# Shaping a minibinder against FliJ

An aromatic phenylalanine, flanked by tyrosines and a tryptophan, marks this mostly helical site on the flagellar protein FliJ from Caldimonas. A 64-residue minibinder lays two helices and a leading loop against it. All structures and binding effects described here come from calculation, not experiment.

Target: MHPSLQPLMLALEVAERDRDQAQSTVLRLRHQMEAAQSQARQLEDYRRDYQQRWGERFQTQGSVQIMHCYHGFMSRLDQAGTHQQAAVQRIQHHLDQAVQVLREREMRAASIRKLIERRQNEIDKARSRQEQKLTDEQASRIAWARRAAGSNDLAIA

Starting design: MDEEDEEEDFYPPPPSLLRLLRQQARDARDAGDDERAAQLLIIIPDMVEQFDDFAYYIRRSRRR

A model of the two together, with the target as the first chain:
Amino acid sequence: MHPSLQPLMLALEVAERDRDQAQSTVLRLRHQMEAAQSQARQLEDYRRDYQQRWGERFQTQGSVQIMHCYHGFMSRLDQAGTHQQAAVQRIQHHLDQAVQVLREREMRAASIRKLIERRQNEIDKARSRQEQKLTDEQASRIAWARRAAGSNDLAIA
Amino acid sequence: MDEEDEEEDFYPPPPSLLRLLRQQARDARDAGDDERAAQLLIIIPDMVEQFDDFAYYIRRSRRR
């Protein structure tokens, strides 16, 4: 490995580790979001089922005491649903932030990879030019020696 | 008698609902939202009491 690449390779290793940590955070928050949304749907399903099963019945056949119990229960279900929607919103906010951090770490790693590629190309081009220069110098020496030898051949002849 | 048996299917909260509410309270505490956790822990016994009251009043209304 060319010595000029070693600092960039170290920087890339750090940037990729940082990206991997950010990705783990996103994955954990996505799992938390899925669970929180499932709980929100279950609460809404319970609320809707109870309203359908009990609401019509208590309006036609219920006493004042039964109606108070029904409204108290439905109010508590609504409160639990509101709390769960707030939890979903908090997790969404944290997930949005974590996704932004991940994007920033990905861009940093990609930028370092491009710098490494460019530096490697510069090293390769410099090597190719040096090898071509040595080859051209060798060819010039051979052509010069052949002319000199041909002149000597004519003098001998 | 027949109406009493039929209506009892409507009253107890399903155990899965009570487990869901307890999990919701645990999640709130784990997130550091002590106010929400406390409010949810009040909701659970209140809902159980509401269902017990439903069954009591329904059975009394049928016996008339």

Each step is compared with the working design, the best found up to that point. Changes always refer to the binder and come in pairs, so their individual effects can only be inferred.

## Step 1

Changing L to M at position 20 and Q to V at position 50 is predicted to diminish binding. The variant has no reliable placement and is set aside. Binder L20, in the first helix, rests against target Q39, Q42, L43 and Y46, where flexible methionine may fit less snugly. Binder Q50 only grazes the target.

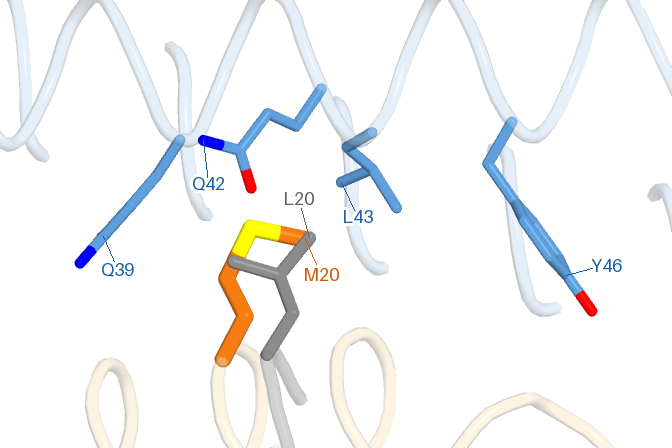
L to M at position 20 beside target Q39, Q42, L43 and Y46, with the old side chain gray, the new one orange and target residues blue. Only one of the repeated predictions is pictured each time, with dashes for its possible hydrogen bonds; the discussion ignores those that don't recur across predictions.

## Step 2

With F to I at position 10 and P to E at position 14, the modelled interaction gets stronger. Loop position 10 gives up most of its contact with target W54 and R57. Binder E14, however, replaces packing against target Y46 and Y50 with a backbone hydrogen bond to Y50 and a salt bridge to R53, which may compensate. Both changes enter the working design.

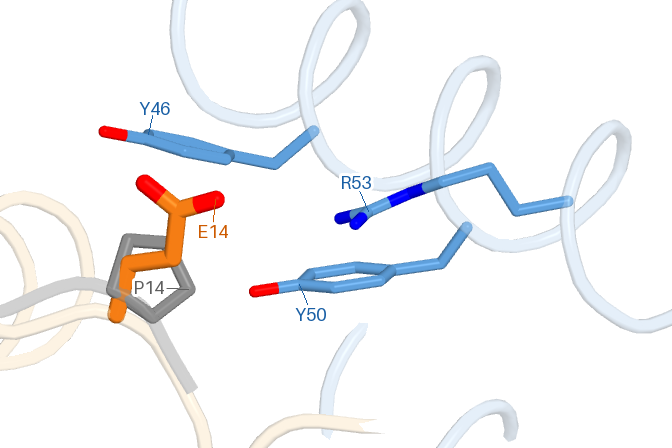
P to E at position 14, with target Y46, Y50 and R53.

## Step 3

S to A at position 16 with M to L at position 47 is predicted to diminish binding sharply. No dependable pose emerges, and the pair is dropped. Alanine lacks the hydroxyl that binder S16 offers target Y46. Branched leucine may not reach as M47 does from the second helix to target F73, R76 and L77.

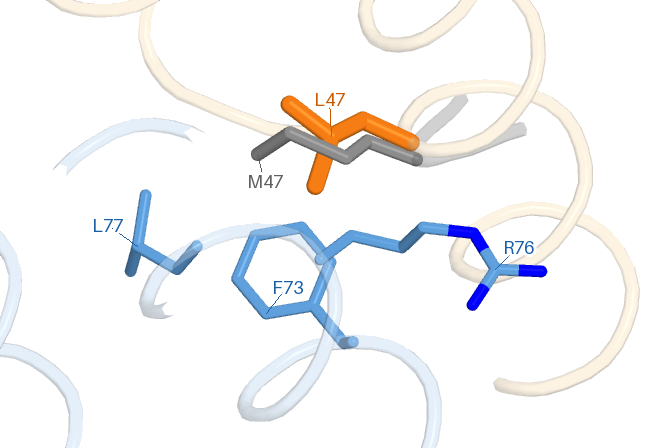
M to L at position 47, with target F73, R76 and L77.

## Step 4

E to Q at position 3 and S to E at position 61 leave predicted binding about the same. Position 3 makes no lasting contact either way. Binder E61 hydrogen-bonds to target S63 and packs against I66, but binder E14 loses its salt bridge, perhaps cancelling the gain. Neither change is kept.

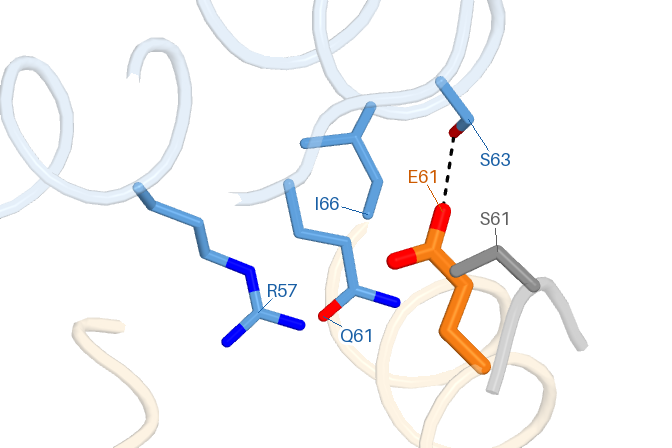
S to E at position 61, with target R57, Q61, S63 and I66.

## Step 5

A variant with L to I at position 17 and Q to Y at position 50 is predicted to bind worse. Its pose is uncertain, and it is discarded. Binder L17 lies against target Y46 and Y50, and isoleucine branches closer to the backbone. Binder Q50 now sits against target G72 and F73, possibly leaving little room for a ring.

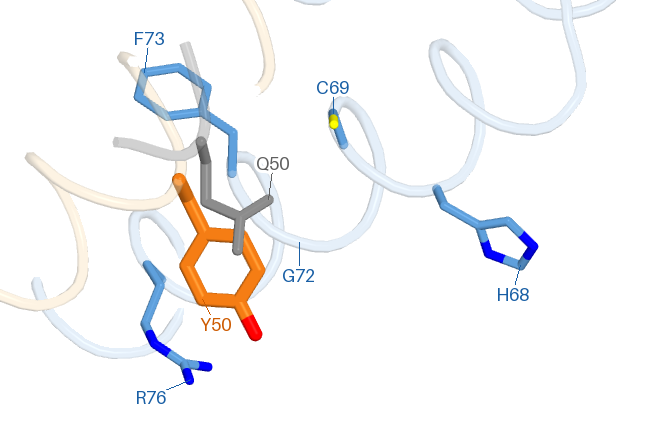
Q to Y at position 50, with target H68, C69, G72, F73 and R76.

## Step 6

After Q to K at position 39 and M to L at position 47, the modelled interaction gets much weaker. The binder cannot be placed with confidence, so the working design stands. Binder Q39 packs against and hydrogen-bonds to target H83, and lysine can donate a hydrogen bond but cannot accept one. The methionine beside target F73 is also gone.

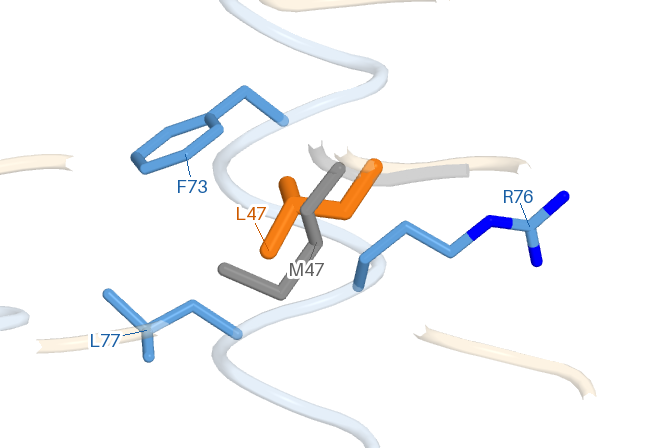
M to L at position 47, overlaid on the earlier pose, with target F73, R76 and L77.

## Step 7

Combining M to L at position 47 with Q to Y at position 50 is predicted to diminish binding greatly. This pair also lacks a trustworthy pose and is dropped. Both original residues touch target F73. The loss exceeds that of step 5, which shares the tyrosine, hinting that binder M47 matters.

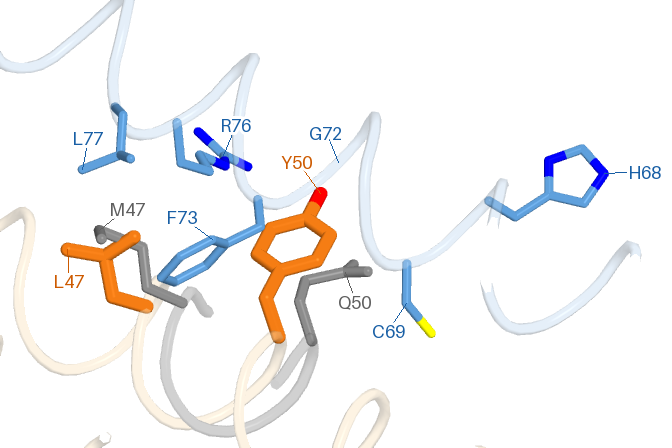
Q to Y at position 50 and M to L at position 47, with target G72, F73, R76 and L77.

## Step 8

Y to E at position 11 with M to V at position 47 is predicted to bind far worse. The pose is unresolved, and neither change stays. Binder Y11 only brushes target R53 and W54, so suspicion falls on valine, probably too short to span target F73, R76 and L77.

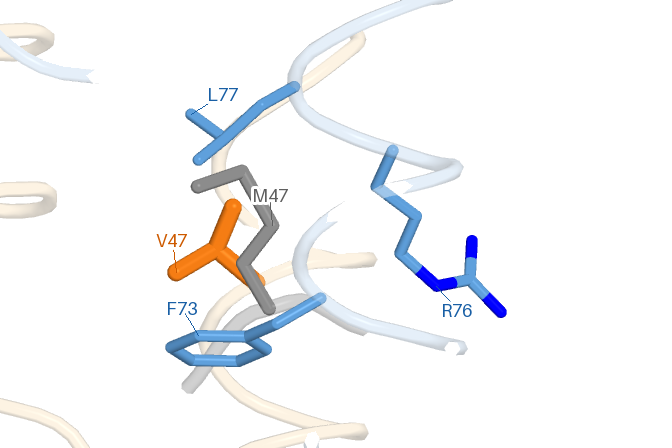
M to V at position 47, with target F73, R76 and L77.

## Step 9

The modelled interaction gets much weaker with Y to H at position 11 and D to F at position 46. No convincing complex forms, and the variant is abandoned. Binder D46 packs against target R76 and forms a salt bridge with it, a pairing that uncharged phenylalanine cannot supply.

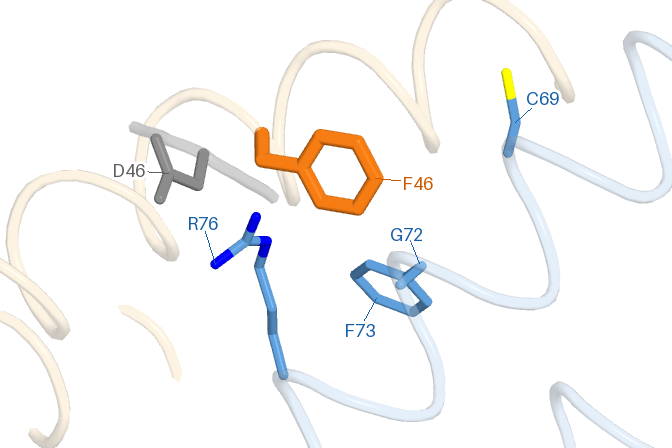
D to F at position 46, with target C69, G72, F73 and R76.

## Step 10

L to N at position 21 and Q to R at position 39 are predicted to diminish binding severely. With no secure placement, both are dropped. Binder L21 scarcely meets target L43 and A80, though it may support the binder's fold. Arginine, like lysine earlier, puts a long, positive side chain where a neutral amide meets target H83.

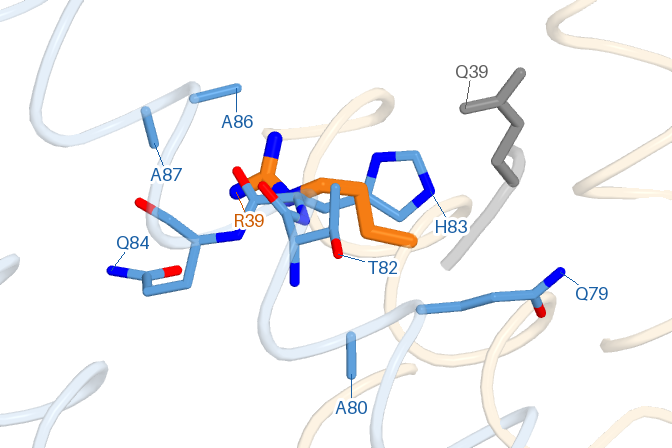
Q to R at position 39, overlaid on the earlier pose, with target Q79, A80, H83 and Q84.

## Step 11

With L to T at position 20 and D to Y at position 33, the binder is predicted to bind much worse. Its position is unclear, and the working design stays. Threonine offers less hydrophobic surface to target L43 and Y46, while tyrosine removes the charge that pairs binder loop residue D33 with target R90.

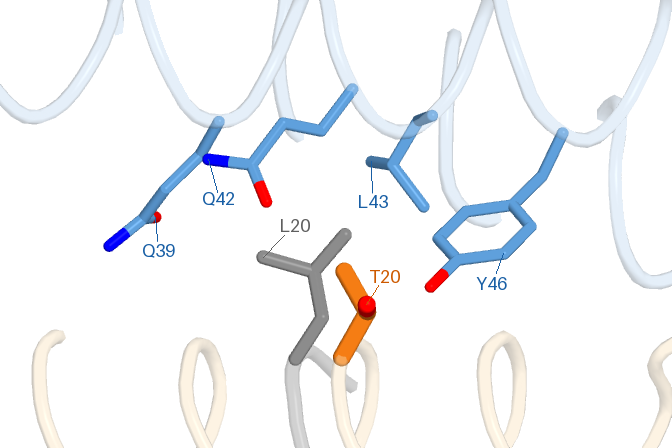
L to T at position 20, overlaid on the earlier pose, with target Q39, Q42, L43 and Y46.

## Step 12

M to Y at position 47 plus S to G at position 61 makes the modelled interaction far weaker. The variant has no credible pose and is discarded. A rigid ring may fit poorly among target F73, R76 and L77. Binder S61 only skims target I66, but glycine could loosen the helix end.

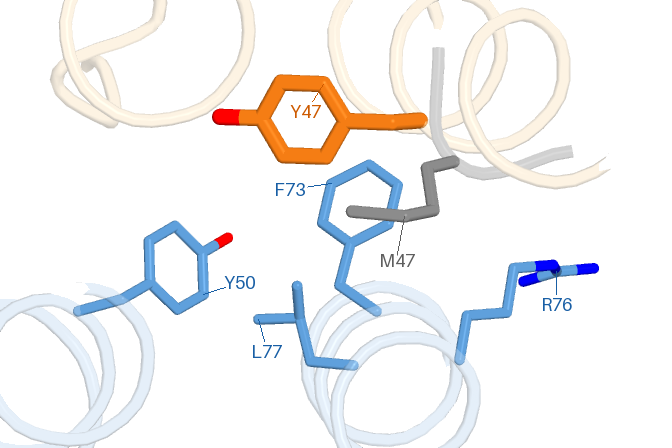
M to Y at position 47, with target Y50, F73, R76 and L77.

## Step 13

E to I at position 14 with F to L at position 51 is predicted to boost binding. Binder I14 gives up the bonds to target Y50 and R53, so that salt bridge appears dispensable. Position 51 shifts from target W54 to F73, binder L17 regains F73, and binder D9 and I10 reach target R53 and R57 respectively. Closer packing around F73 may explain the gain, and both changes are kept.

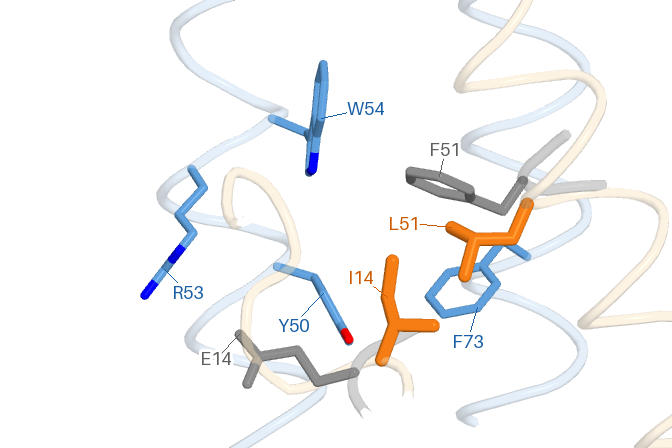
E to I at position 14 and F to L at position 51, with target Y50, R53, W54 and F73.

## Step 14

D to V at position 46 and F to L at position 54 are predicted to diminish binding steeply. No firm pose is found, and the pair is dropped. Valine cannot form the salt bridge to target R76, while leucine replaces a ring lying against target W54, F58, I66 and C69. Either could contribute.

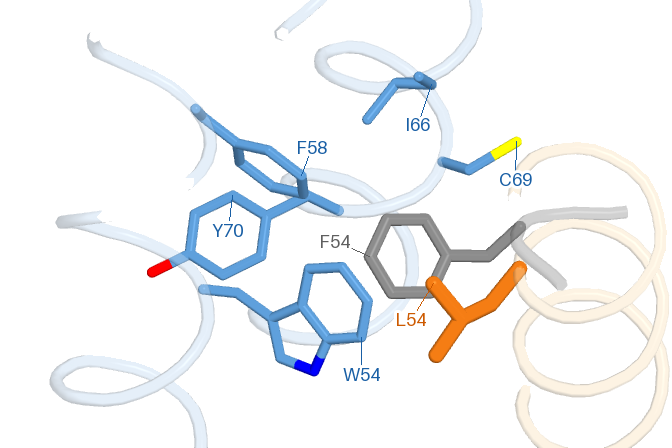
F to L at position 54, overlaid on the earlier pose, with target W54, F58, I66, C69 and Y70.

## Step 15

With F to A at position 54 and S to E at position 61, the binder is predicted to bind better. Binder A54 retains only target C69, and E61 hydrogen-bonds to target S63. The contacts do not readily explain the gain, since E61 brought none in step 4. The ring appears unnecessary, which points to the lost aspartate in step 14. Both changes carry forward.

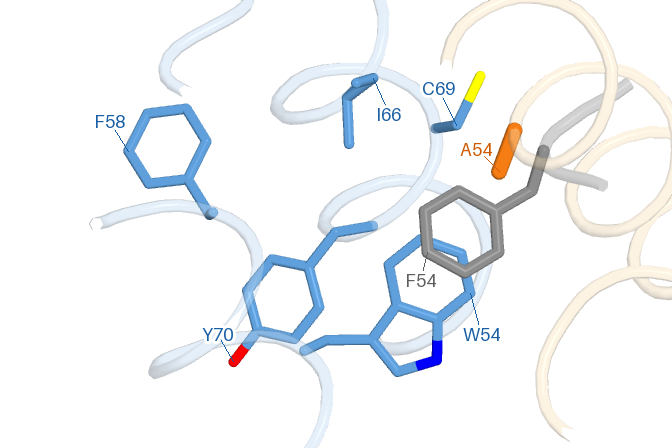
F to A at position 54, with target W54, F58, I66, C69 and Y70.

## Step 16

The modelled interaction gets stronger after E to D at position 7 and P to L at position 13. Position 7 stays free of steady contacts, but binder L13 packs against target Y46, which the proline did not. Binder Y11 now engages target D49 and R53, and binder L51 reaches target Y50, suggesting a better-seated loop. This becomes the working design.

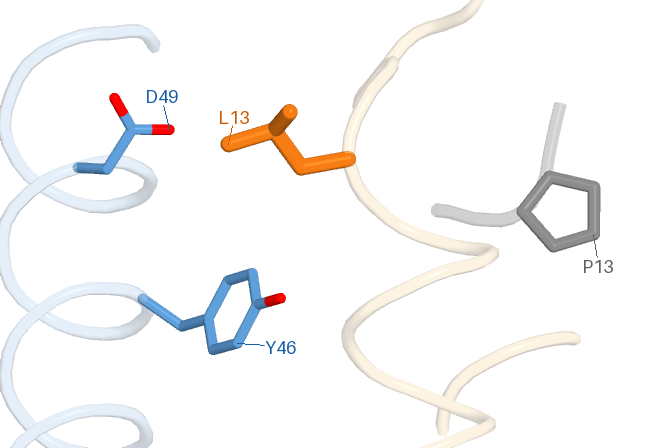
P to L at position 13, with the old binder overlaid on the new pose, beside target Y46 and D49.

## Step 17

I to V at position 14 with R to I at position 62 is predicted to bind worse. Isoleucine removes binder R62's like-charge approach to target R57. However, shorter V14 trades packing on target F73 for a backbone hydrogen bond to Y50, and binder Y11 loses target D49 and R53. Those losses may outweigh the relief, and neither change stays.

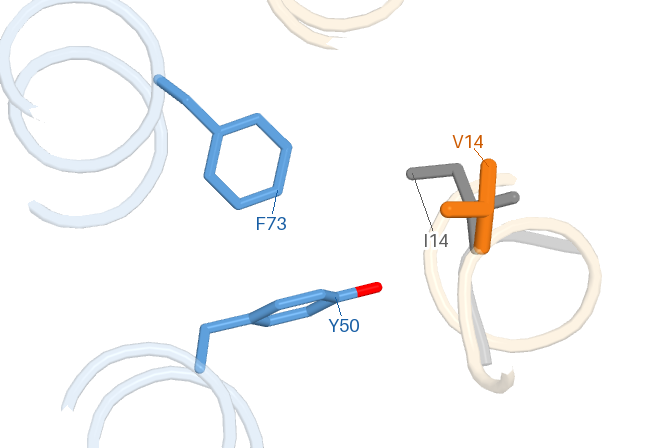
I to V at position 14, with target Y50 and F73.

## Step 18

L to N at position 20 and L to I at position 51 are predicted to diminish binding greatly. Binder N20 hydrogen-bonds to target Q42 but loses leucine's broad packing, probably a poor exchange. Binder I51 keeps target F73 but loses Y50, while binder Y11 lets go of target D49 and R53. The pair is set aside.

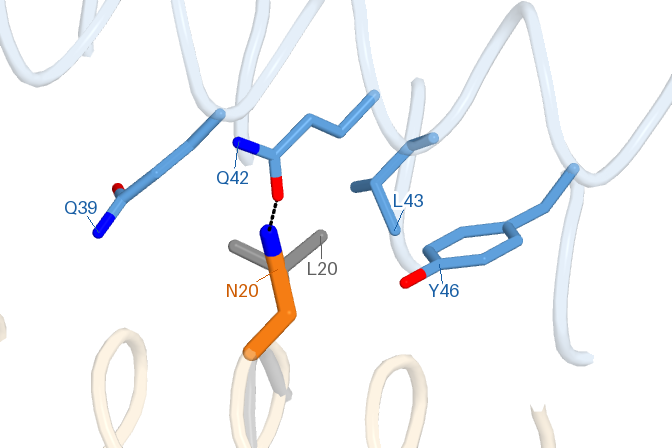
L to N at position 20, with target Q39, Q42, L43 and Y46.

## The resulting design

The best design overall comes from step 16. It is predicted to bind far better than the start, with a confidently modelled interface. It carries D7, I10, L13, I14, L51, A54 and E61.

Final design: MDEEDEDEDIYPLIPSLLRLLRQQARDARDAGDDERAAQLLIIIPDMVEQLDDAAYYIRRERRR

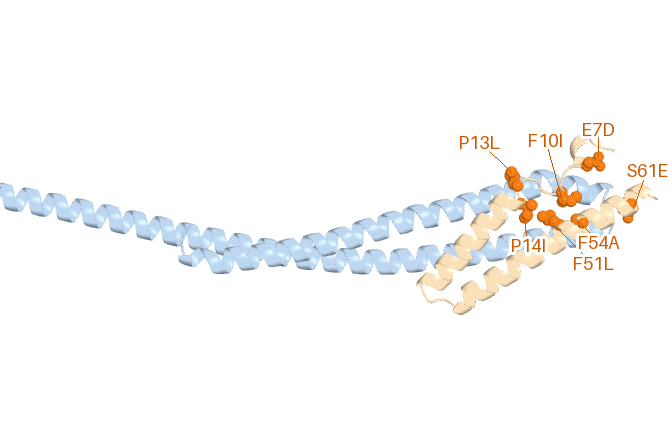
The final complex, with the target pale blue, the binder pale orange and side chains that differ from the start as orange spheres.

## What this target wants

The predictions favor hydrophobic packing around target F73, from binder I14, L17, L51 and especially the unbranched M47. Along target Y46, they favor leucines at binder positions 13 and 20, with S16 supplying a hydrogen bond. Binder Y11 joins these patches and hydrogen-bonds to target D49.

Polar partners complete the modelled interface: binder D46 and D33 pair with target R76 and R90, while binder Q39 and Q24 hydrogen-bond to target H83 and Q84. A small residue suffices at binder position 54.

With the caution that no change is tested alone, the predictions argue against replacing binder M47 or L20, removing those aspartates, placing a positive charge at binder position 39, or putting valine or tyrosine in place of binder Q50.